Interviewer: The target is glucose-1-phosphate thymidylyltransferase from Chloroflexota, possibly just one domain: MFAPNDFFDLSNFEHRVIFEDPRVRNVWDVLKLIDDYLNAILEPQILGQVDPRAYLIGEQIYIAPGARVEAGAYITGPTYIGAGSVVRHGAYIRGKALVGQNCVVGHDTEVKNAIFLNDAKAGHFAYVGDSILGNKVNLGAGTKLANFKLRGTEIRLRIDGKIIPTGLRKFGAILGDDVSLGCNTVCNPGALVGPRSGAHALSLISGYHSAESLIKNQRT

The starting binder is a nanobody, numbered sequentially rather than by an antibody scheme: QVQLQESGGGLVQAGGSLRLSCAASGRTSSIFYLGWFRQAPGKEREFVATILVVLGRTYYTDSVKGRFTISRDNAKNTVYLQMNSLKPDDTAVYYCAARTLFTKDYSNPELFDYWGQGTQVTVSS

The two are predicted to dock like this:
């Protein structure tokens, strides 16, 4: 079992209740709850600074005080953008997005069905689908969290010789607090990266990596 | 595993005020809605007021709007019901209740998982 607190310090996360739901047995179970959670809490409100040339599509969008949405950003609901967070030019938020405080959804970053905990940054050309970014996670430019296996089958985890079914056909990555991934990193579906881990540029990440791991490429 | 303990009930004349308190303990980080229901003798338990904890949004039954105010303190483990301009029809046992599963339905008592023991409020004419 992989509990949310094995990956995240939730004490300062405004939406920590989603992780406390009885349906959450393993941390990735939260990915099935994001839509229901957002639909339960959202009332449309634009309390931050939204450029008139940004595209906010539909009514299920909350932009907190101190948040900023730049010209050319495209946001569909349900989406919650927390205080102090920035959605930059060209960002594409495809809904089911729960963004914490002081985060960056950067230029040409695409997000769907994902949680950013506080201070998480996906600053440049990232793909963040069906994923959770822990507090202070940094995605180097071009990082992709692949969420779908080529054969379209259930994502299953191999950990300590055991096969753990996730019940998910789409599952990007769970990145613990303070994980820092180098530019053009690719995570294969279902990647679990423990807190304070890192990966060099051009890394390919698969499976489970415990806290404080340095993930290195193998040579061909 | 949330425990709720009410206080502040009592006897008051019509037009008076009371402030109810509800202290929550245990796994309080899991609370989605927290609030108050009441039950008069011979009647079903009815919604009074709740707060959506994550956003601080408040909801009231129509008969108490403008007279009752639900709030939380800075510790966020205690909820209050300030009851002003009390009427004899407000006489009931008041229950604190918590809901841990998220839903849009803030008012259905059947969806609330945890309940206090209740505190009697009696409003004399």
């Amino acid at each position: 079992m992989f509990a949310p607190n094995d990956f995240f310090d939730l004490s300062n996360f405004e939406h920590r209740v989603i992780f406390e739901d009885p349906r959450v047995r393993n941390v990735w179970d939260v990915l099935k709850l994001i839509d229901d959670y957002l639909n339960a809490i959202l009332e449309p409100q634009i309390l931050g600074q939204v450029d008139p040339r940004a595209y906010l599509i539909g009514e299920q969008i909350y932009i907190a005080p101190g948040a900023r949405v730049e010209a050319g950003a495209y946001i569909t609901g349900p989406t919650y953008i927390g205080a102090g967070s920035v959605v930059r030019h060209g960002a594409y938020i495809r809904g089911k997005a729960l963004v914490g405080q002081n985060c960056v959804v950067g230029h040409d970053t695409e997000v769907k069905n994902a949680i950013f905990l506080n201070d998480a940054k996906a600053g440049h050309f990232a793909y963040v689908g069906d994923s959770i970014l822990g507090n202070k996670v940094n995605l180097g430019a071009g990082t992709k969290l692949a969420n779908f296996k080529l054969r379209g089958t259930e994502i299953r985890l191999r950990i300590d010789g055991k096969i753990i079914p996730t019940g998910l056909r789409k599952f990007g990555a769970i990145l613990g607090d303070d994980v820092s991934l180098g530019c053009n990193t690719v995570c294969n579906p279902g990647a679990l990266v423990g807190p304070r881990s890192g990966a060099h540029a051009l890394s390919l990440i698969s499976g489970y990596h415990s806290a404080e791991s340095l993930i290195k490429n193998q040579r061909t | 595993q949330v425990q709720l303990q009410e206080s502040g009930g009592g006897l008051v004349q019509a037009g008076g005020s009371l402030r109810l308190s509800c202290a929550a303990s245990g796994r309080t980080s899991s609370i989605f809605y927290l609030g108050w229901f009441r039950q008069a003798p011979g009647k079903e338990r009815e919604f009074v007021a709740t707060i959506l904890v994550v956003l601080g949004r408040t909801y009231y039954t129509d008969s108490v709007k403008g007279r009752f105010t639900i709030s939380r303190d800075n510790a966020k483990n205690t909820v209050y019901l300030q009851m002003n301009s009390l009427k004899p029809d407000d006489t009931a046992v008041y229950y604190c209740a918590a809901r841990t599963l998220f839903t849009k339905d803030y008012s259905n008592p059947e969806l609330f998982d945890y309940w206090g023991q209740g505190t009697q409020v009696t409003v004399s004419s």

Where do they meet?

Designer: Mainly on a helical patch of the target, where hydrophobic Val17, Ile18, Tyr37, Ala40 and Ile41 lie among acidic residues such as Glu20 and Glu43. All three of the binder's CDR loops reach it. Every structure and binding effect here is computed from modelled interfaces, not measured. Each mutant is built on and compared with the reference, the best design so far.

Interviewer: What does S30L + L52G do?

Designer: Predicted affinity falls. The binder's Leu30 rests against target Glu20 as serine did, but Gly52 loses leucine's contact with target Ile41. Binder Leu55 and Arg57 also lose contacts with Ile41, so Leu52 may help seat CDR2.

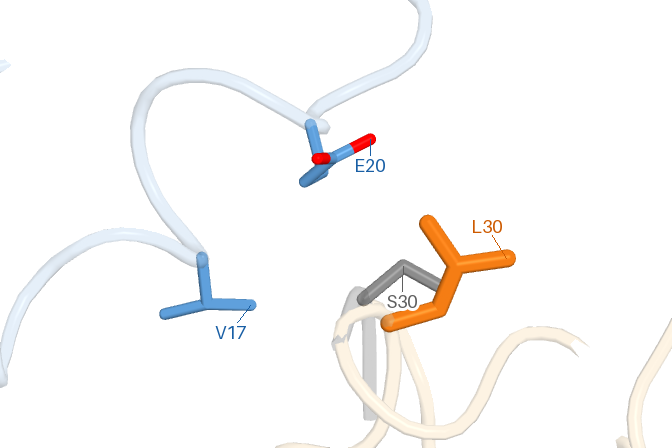
S30L near target Val17 and Glu20, with the old side chain gray, the new one orange and target residues blue. Each close-up shows one of several predicted models, with close polar atoms joined by dashes; the discussion ignores those that don't recur across predictions.

Interviewer: And L55E + F102Y?

Designer: Computed binding goes down sharply, with no reliable pose. In the reference, binder Leu55 lies against target Ile41 and Tyr80, while Phe102 nestles among target Ile18, Asp21, Leu33, Asp36 and Tyr37. Either a charge or a hydroxyl could be costly to bury there.

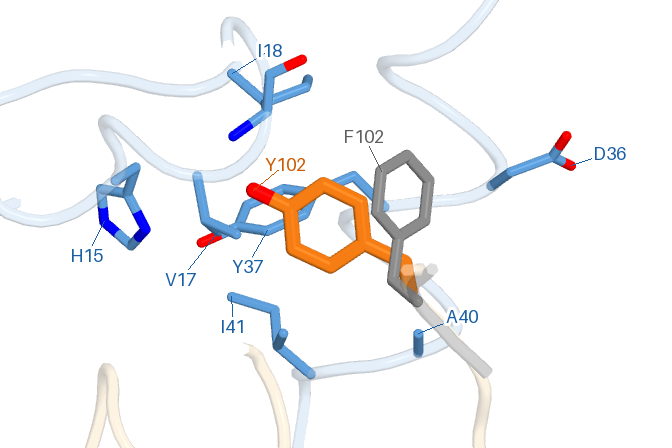
F102Y, overlaid on the reference pose, near target Ile18, Asp36 and Tyr37.

Interviewer: What about R27Y + Y33K + L52V?

Designer: Predicted affinity holds about level, so the reference stays. Binder Tyr27 replaces a salt bridge to target Glu20 with a hydrogen bond and packing. Lys33 loses a faint touch on target Ala40, Val52 only grazes target Ile41, and Arg57 loses its hydrogen bond there. Gains and losses may cancel.

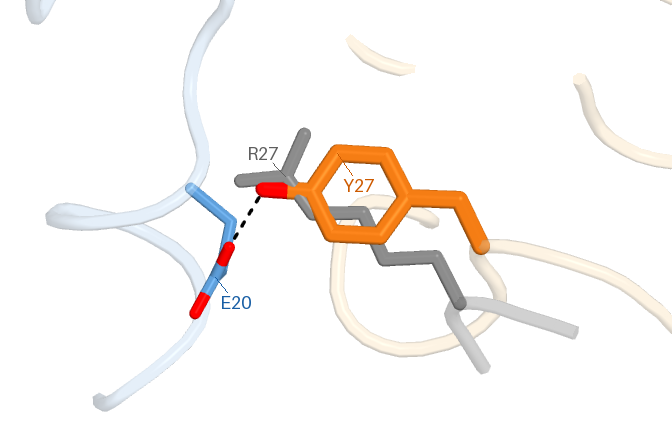
R27Y beside target Glu20.

Interviewer: How does S30Y + F102G fare?

Designer: It brings a large fall in predicted affinity and no trustworthy pose. Glycine removes the binder ring that met target Ile18, Leu33 and Tyr37, a plausible cause, though tyrosine might also crowd target Glu20.

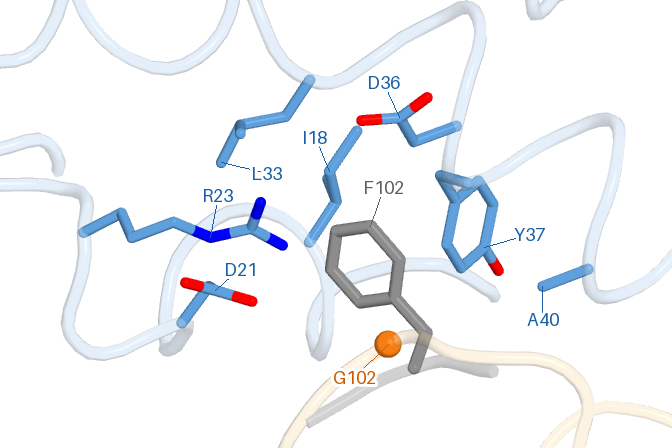
F102G, overlaid on the reference pose, near target Ile18, Leu33 and Tyr37.

Interviewer: Take S30T + L52W.

Designer: Computed binding drops steeply, and the placement is uncertain. Threonine adds just a methyl to the binder's serine beside target Glu20. Tryptophan adds much more bulk where leucine met target Ile41, making it the likelier suspect.

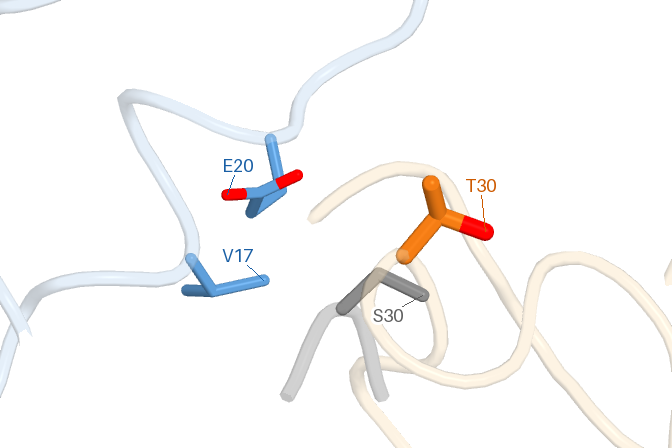
S30T near target Val17 and Glu20.

Interviewer: What happens with I31Y + L55K?

Designer: Predicted affinity falls. Binder Tyr31 only brushes target Val17, as isoleucine did. Lys55 forms a salt bridge with target Glu14 and a hydrogen bond to Tyr80, but gives up leucine's packing on Ile41 and Tyr80. Polar bonds compete with water and may not repay that loss, even with binder Thr100 now reaching target Pro22.

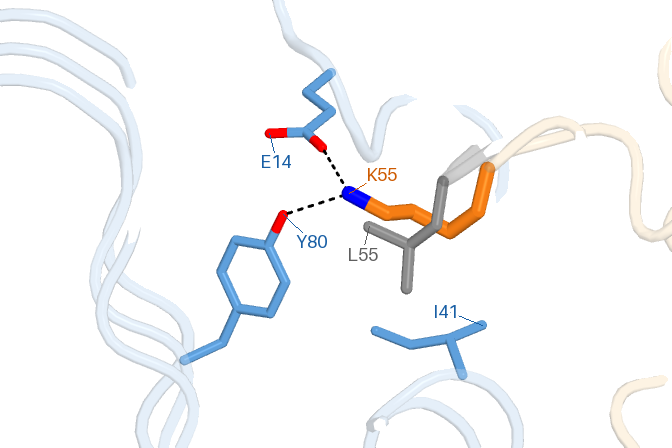
L55K among target Glu14, Ile41 and Tyr80.

Interviewer: And F32S + V54I?

Designer: Computed binding goes far down, leaving no dependable pose. Binder Phe32 covered target Val17, Tyr37, Ala40 and Ile41, a greasy surface serine cannot fill. That seems more disruptive than enlarging binder Val54 beside target Glu14 and Ile41, but the edits aren't separated.

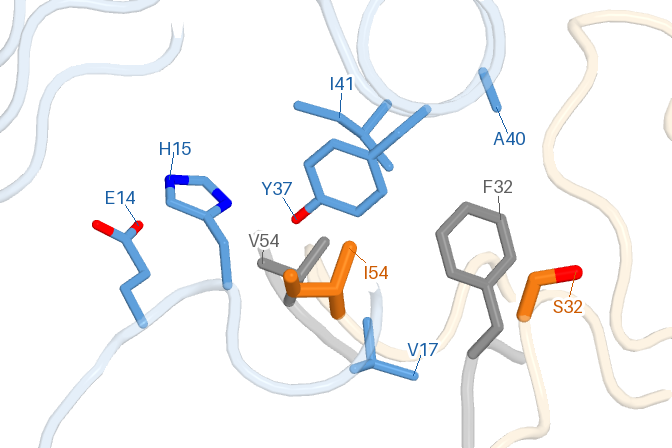
F32S + V54I near target Glu14, Val17, Tyr37 and Ile41.

Interviewer: What of F32S + L55I + F102Y?

Designer: Predicted affinity plunges, and no convincing pose emerges. Both binder phenylalanines that met target Tyr37 change, one shrinking and one gaining a hydroxyl, while Leu55 is reshaped beside target Ile41. Any of these could disturb the hydrophobic fit.

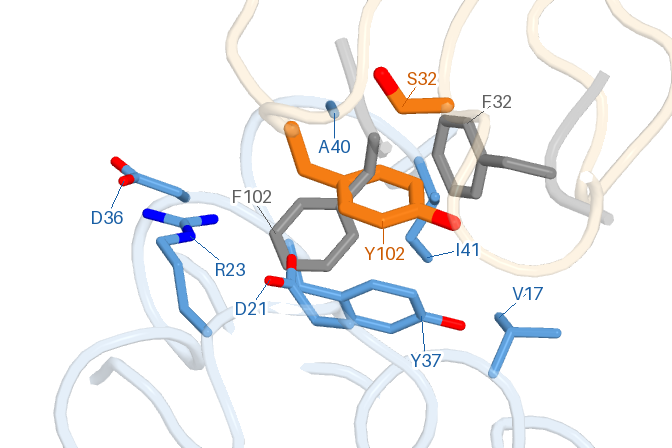
F32S + F102Y near target Val17, Asp36, Tyr37 and Ile41.

Interviewer: How about L52I + L55G + R57G?

Designer: The fall in predicted affinity is large. Binder Ile52 still meets target Ile41, but Gly55 loses Ile41 and Tyr80, merely skimming Glu14. Gly57 gives up arginine's salt bridge to target Glu43 and hydrogen bond to the Ile41 backbone. Two glycines probably also loosen CDR2.

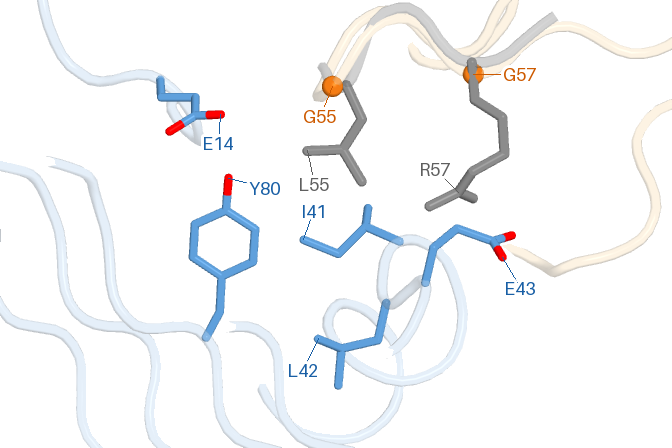
L55G + R57G near target Ile41, Glu43 and Tyr80.

Interviewer: What does R27H + Y33R give?

Designer: Predicted affinity rises, and this mutant becomes the reference. Binder His27 hydrogen-bonds to target Glu20 in place of the salt bridge, and Arg33 grazes target Ala40 as tyrosine did. The gain may come from elsewhere: binder Ser29 now meets target Glu20, Tyr59 hydrogen-bonds to target Glu43, and Lys104 to the backbone of target Leu42, although Leu55 leaves Ile41.

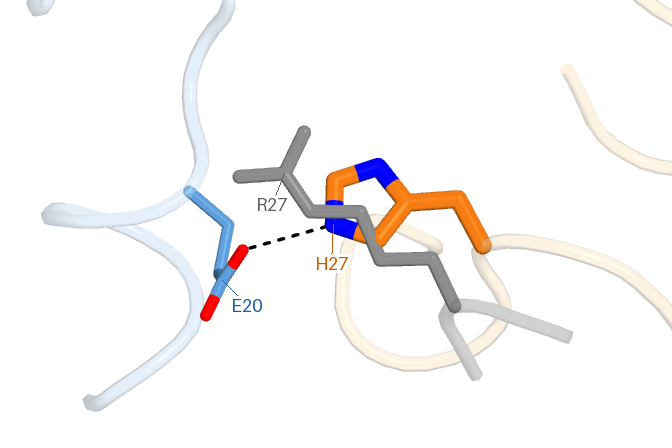
R27H beside target Glu20.

Interviewer: And S29V + F102W?

Designer: Computed binding goes down. Binder Val29 keeps serine's contact with target Glu20. Trp102 holds target Ile18, Asp21 and Tyr37, and trades Val17 for Leu33 and Asp36. Meanwhile binder His27 and Arg57 lose their hydrogen bonds to target Glu20 and Ile41, so the larger ring may nudge the binder out of place.

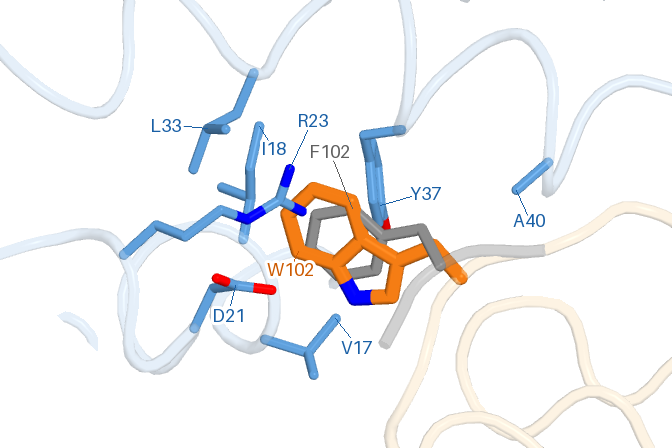
F102W among target Val17, Ile18, Leu33 and Tyr37.

Interviewer: Where does L52I + L101D lead?

Designer: To a fall in predicted affinity. Binder Leu101 lay against target Pro22, whereas aspartate sits near target Asp21, where like charges should repel. Ile52 keeps only a light touch on target Ile41. Binder Arg57 gains hydrogen bonds to the target backbone, but His27 and Ser29 lose target Glu20.

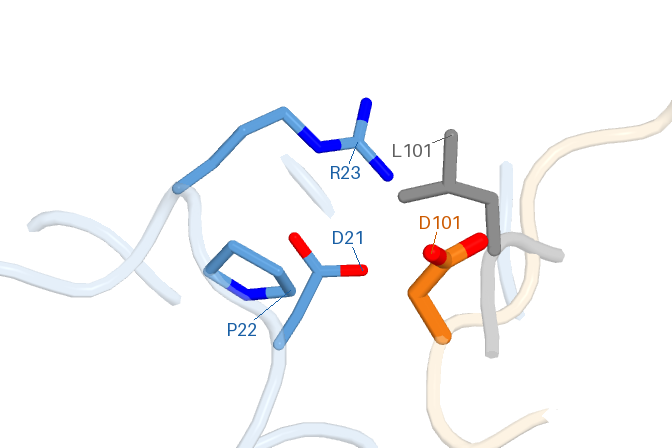
L101D near target Asp21, Pro22 and Arg23.

Interviewer: Consider V54H + F102H.

Designer: Predicted affinity falls. The binder's position 54 shifts from target His15 to Val17 and Tyr37, hydrogen-bonding to the latter. His102 keeps phenylalanine's partners and adds a hydrogen bond to the backbone of target Val17. Burying polar rings may cost more than those bonds return, and binder Tyr59 loses its bond to target Glu43.

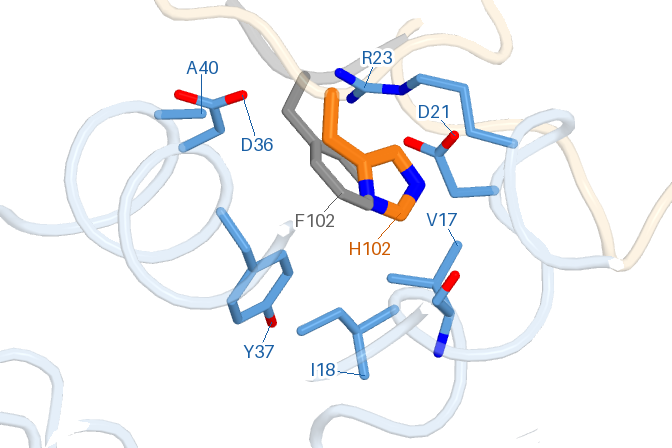
F102H among target Val17, Ile18, Asp21 and Tyr37.

Interviewer: What comes of H27R + V54Y + T103S?

Designer: Computed binding goes up, making this the reference. The binder's restored Arg27 forms a salt bridge with target Glu20 and hydrogen-bonds to its backbone. Tyr54 lies against target Arg16 and Val17, where valine met His15, and Ser103 brushes target Ala40 as threonine did. Binder Leu55 moves from target Tyr62 and Tyr80 to Glu14, His15 and Ile41. Charge pairing and a broad ring plausibly both help, but neither is isolated.

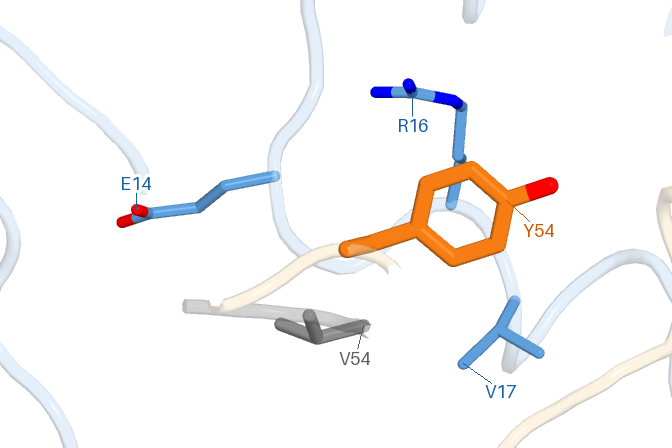
V54Y, with the two binders superimposed, near target Glu14, Arg16 and Val17.

Interviewer: And F32I + S103W + K104L?

Designer: Predicted affinity falls steeply, with no credible pose. Isoleucine replaces the binder ring that covered target Val17, Tyr37 and Ile41, tryptophan adds bulk near target Ala40, and leucine cannot make lysine's side-chain hydrogen bond to the backbone of target Leu42. Each could contribute.

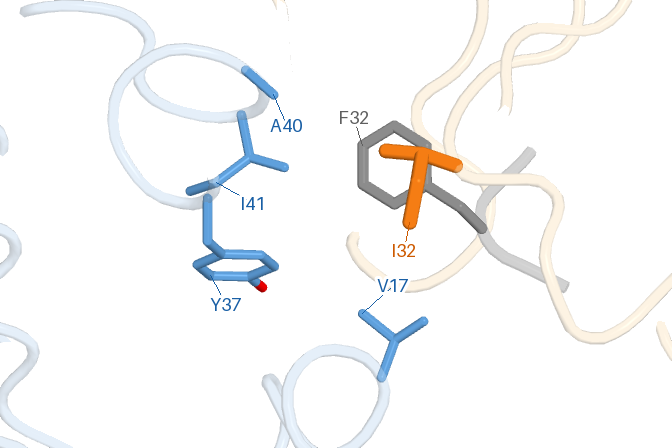
F32I near target Val17, Tyr37, Ala40 and Ile41.

Interviewer: What about L55H + R57I + K104M?

Designer: Computed binding goes down heavily, and the pose is unresolved. Binder Arg57 and Lys104 bonded to the target backbone at Ile41 and Leu42, and Arg57 also paired with Glu43. Their nonpolar replacements can do neither job, while histidine brings polarity to Leu55's place against target Ile41.

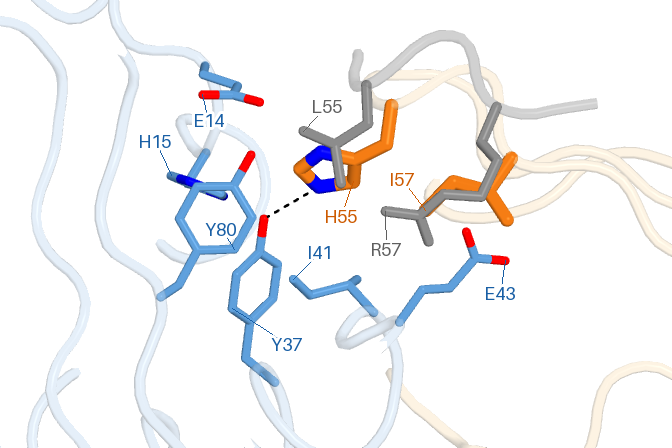
L55H + R57I near target Glu14, His15, Ile41 and Glu43.

Interviewer: How does T58L + R99Q fare?

Designer: Predicted affinity rises, and the mutant becomes the reference. Neither binder position touches the target consistently before or after, so the contacts don't explain the gain. An effect on loop shape is only a guess.

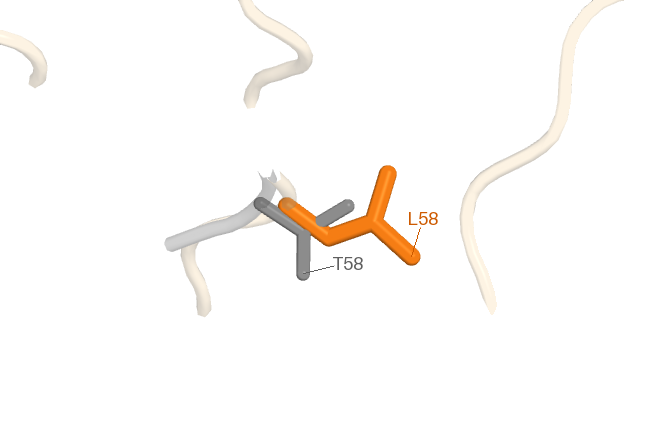
T58L, with no target residue close enough to be drawn.

Interviewer: Which design is best overall?

Designer: That last one, which carries Y33R + V54Y + T58L + R99Q + T103S relative to the start. Its predicted affinity is far higher, and its interface is modelled with confidence: QVQLQESGGGLVQAGGSLRLSCAASGRTSSIFRLGWFRQAPGKEREFVATILVYLGRLYYTDSVKGRFTISRDNAKNTVYLQMNSLKPDDTAVYYCAAQTLFSKDYSNPELFDYWGQGTQVTVSS

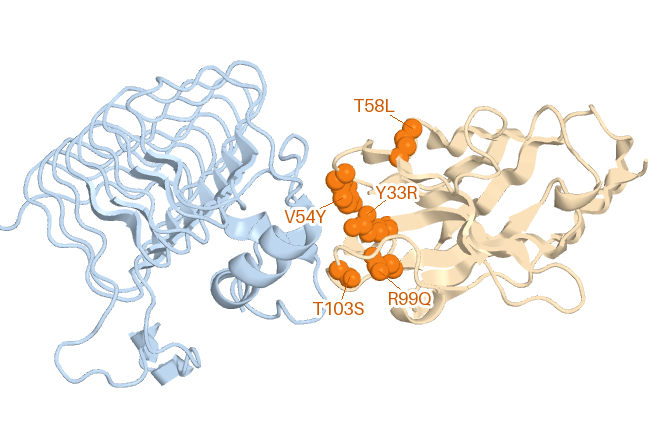
The whole final complex, with the target pale blue, the binder pale orange and side chains that differ from the start as orange spheres.

Interviewer: So what does this target want from a binder?

Designer: The predictions favor a hydrophobic center with polar edges, though edits always come in groups, so each position's share is inferred. In the center, binder Phe32 covers target Val17, Tyr37, Ala40 and Ile41, and Phe102 meets target Val17, Ile18, Asp21, Asp36 and Tyr37. Every mutant replacing either ring has lower predicted affinity. Leucines at binder positions 52 and 55 suit target Ile41, and tyrosine at 54 suits target Arg16 and Val17.

At the edges, the predictions favor hydrogen-bond donors facing the target's acids. Binder Arg27 and Ser29 engage Glu20, with Ser30 alongside, though position 27 also appears to tolerate histidine or tyrosine. Binder Arg57 and Tyr59 engage Glu43, with Arg57 also holding the Ile41 backbone.

They argue against glycines in CDR2, tryptophan at 52, charged or polar side chains at 55, removing Arg57, and placing an acid near target Asp21. Extra hydrogen bonds do not appear to make up for lost hydrophobic packing.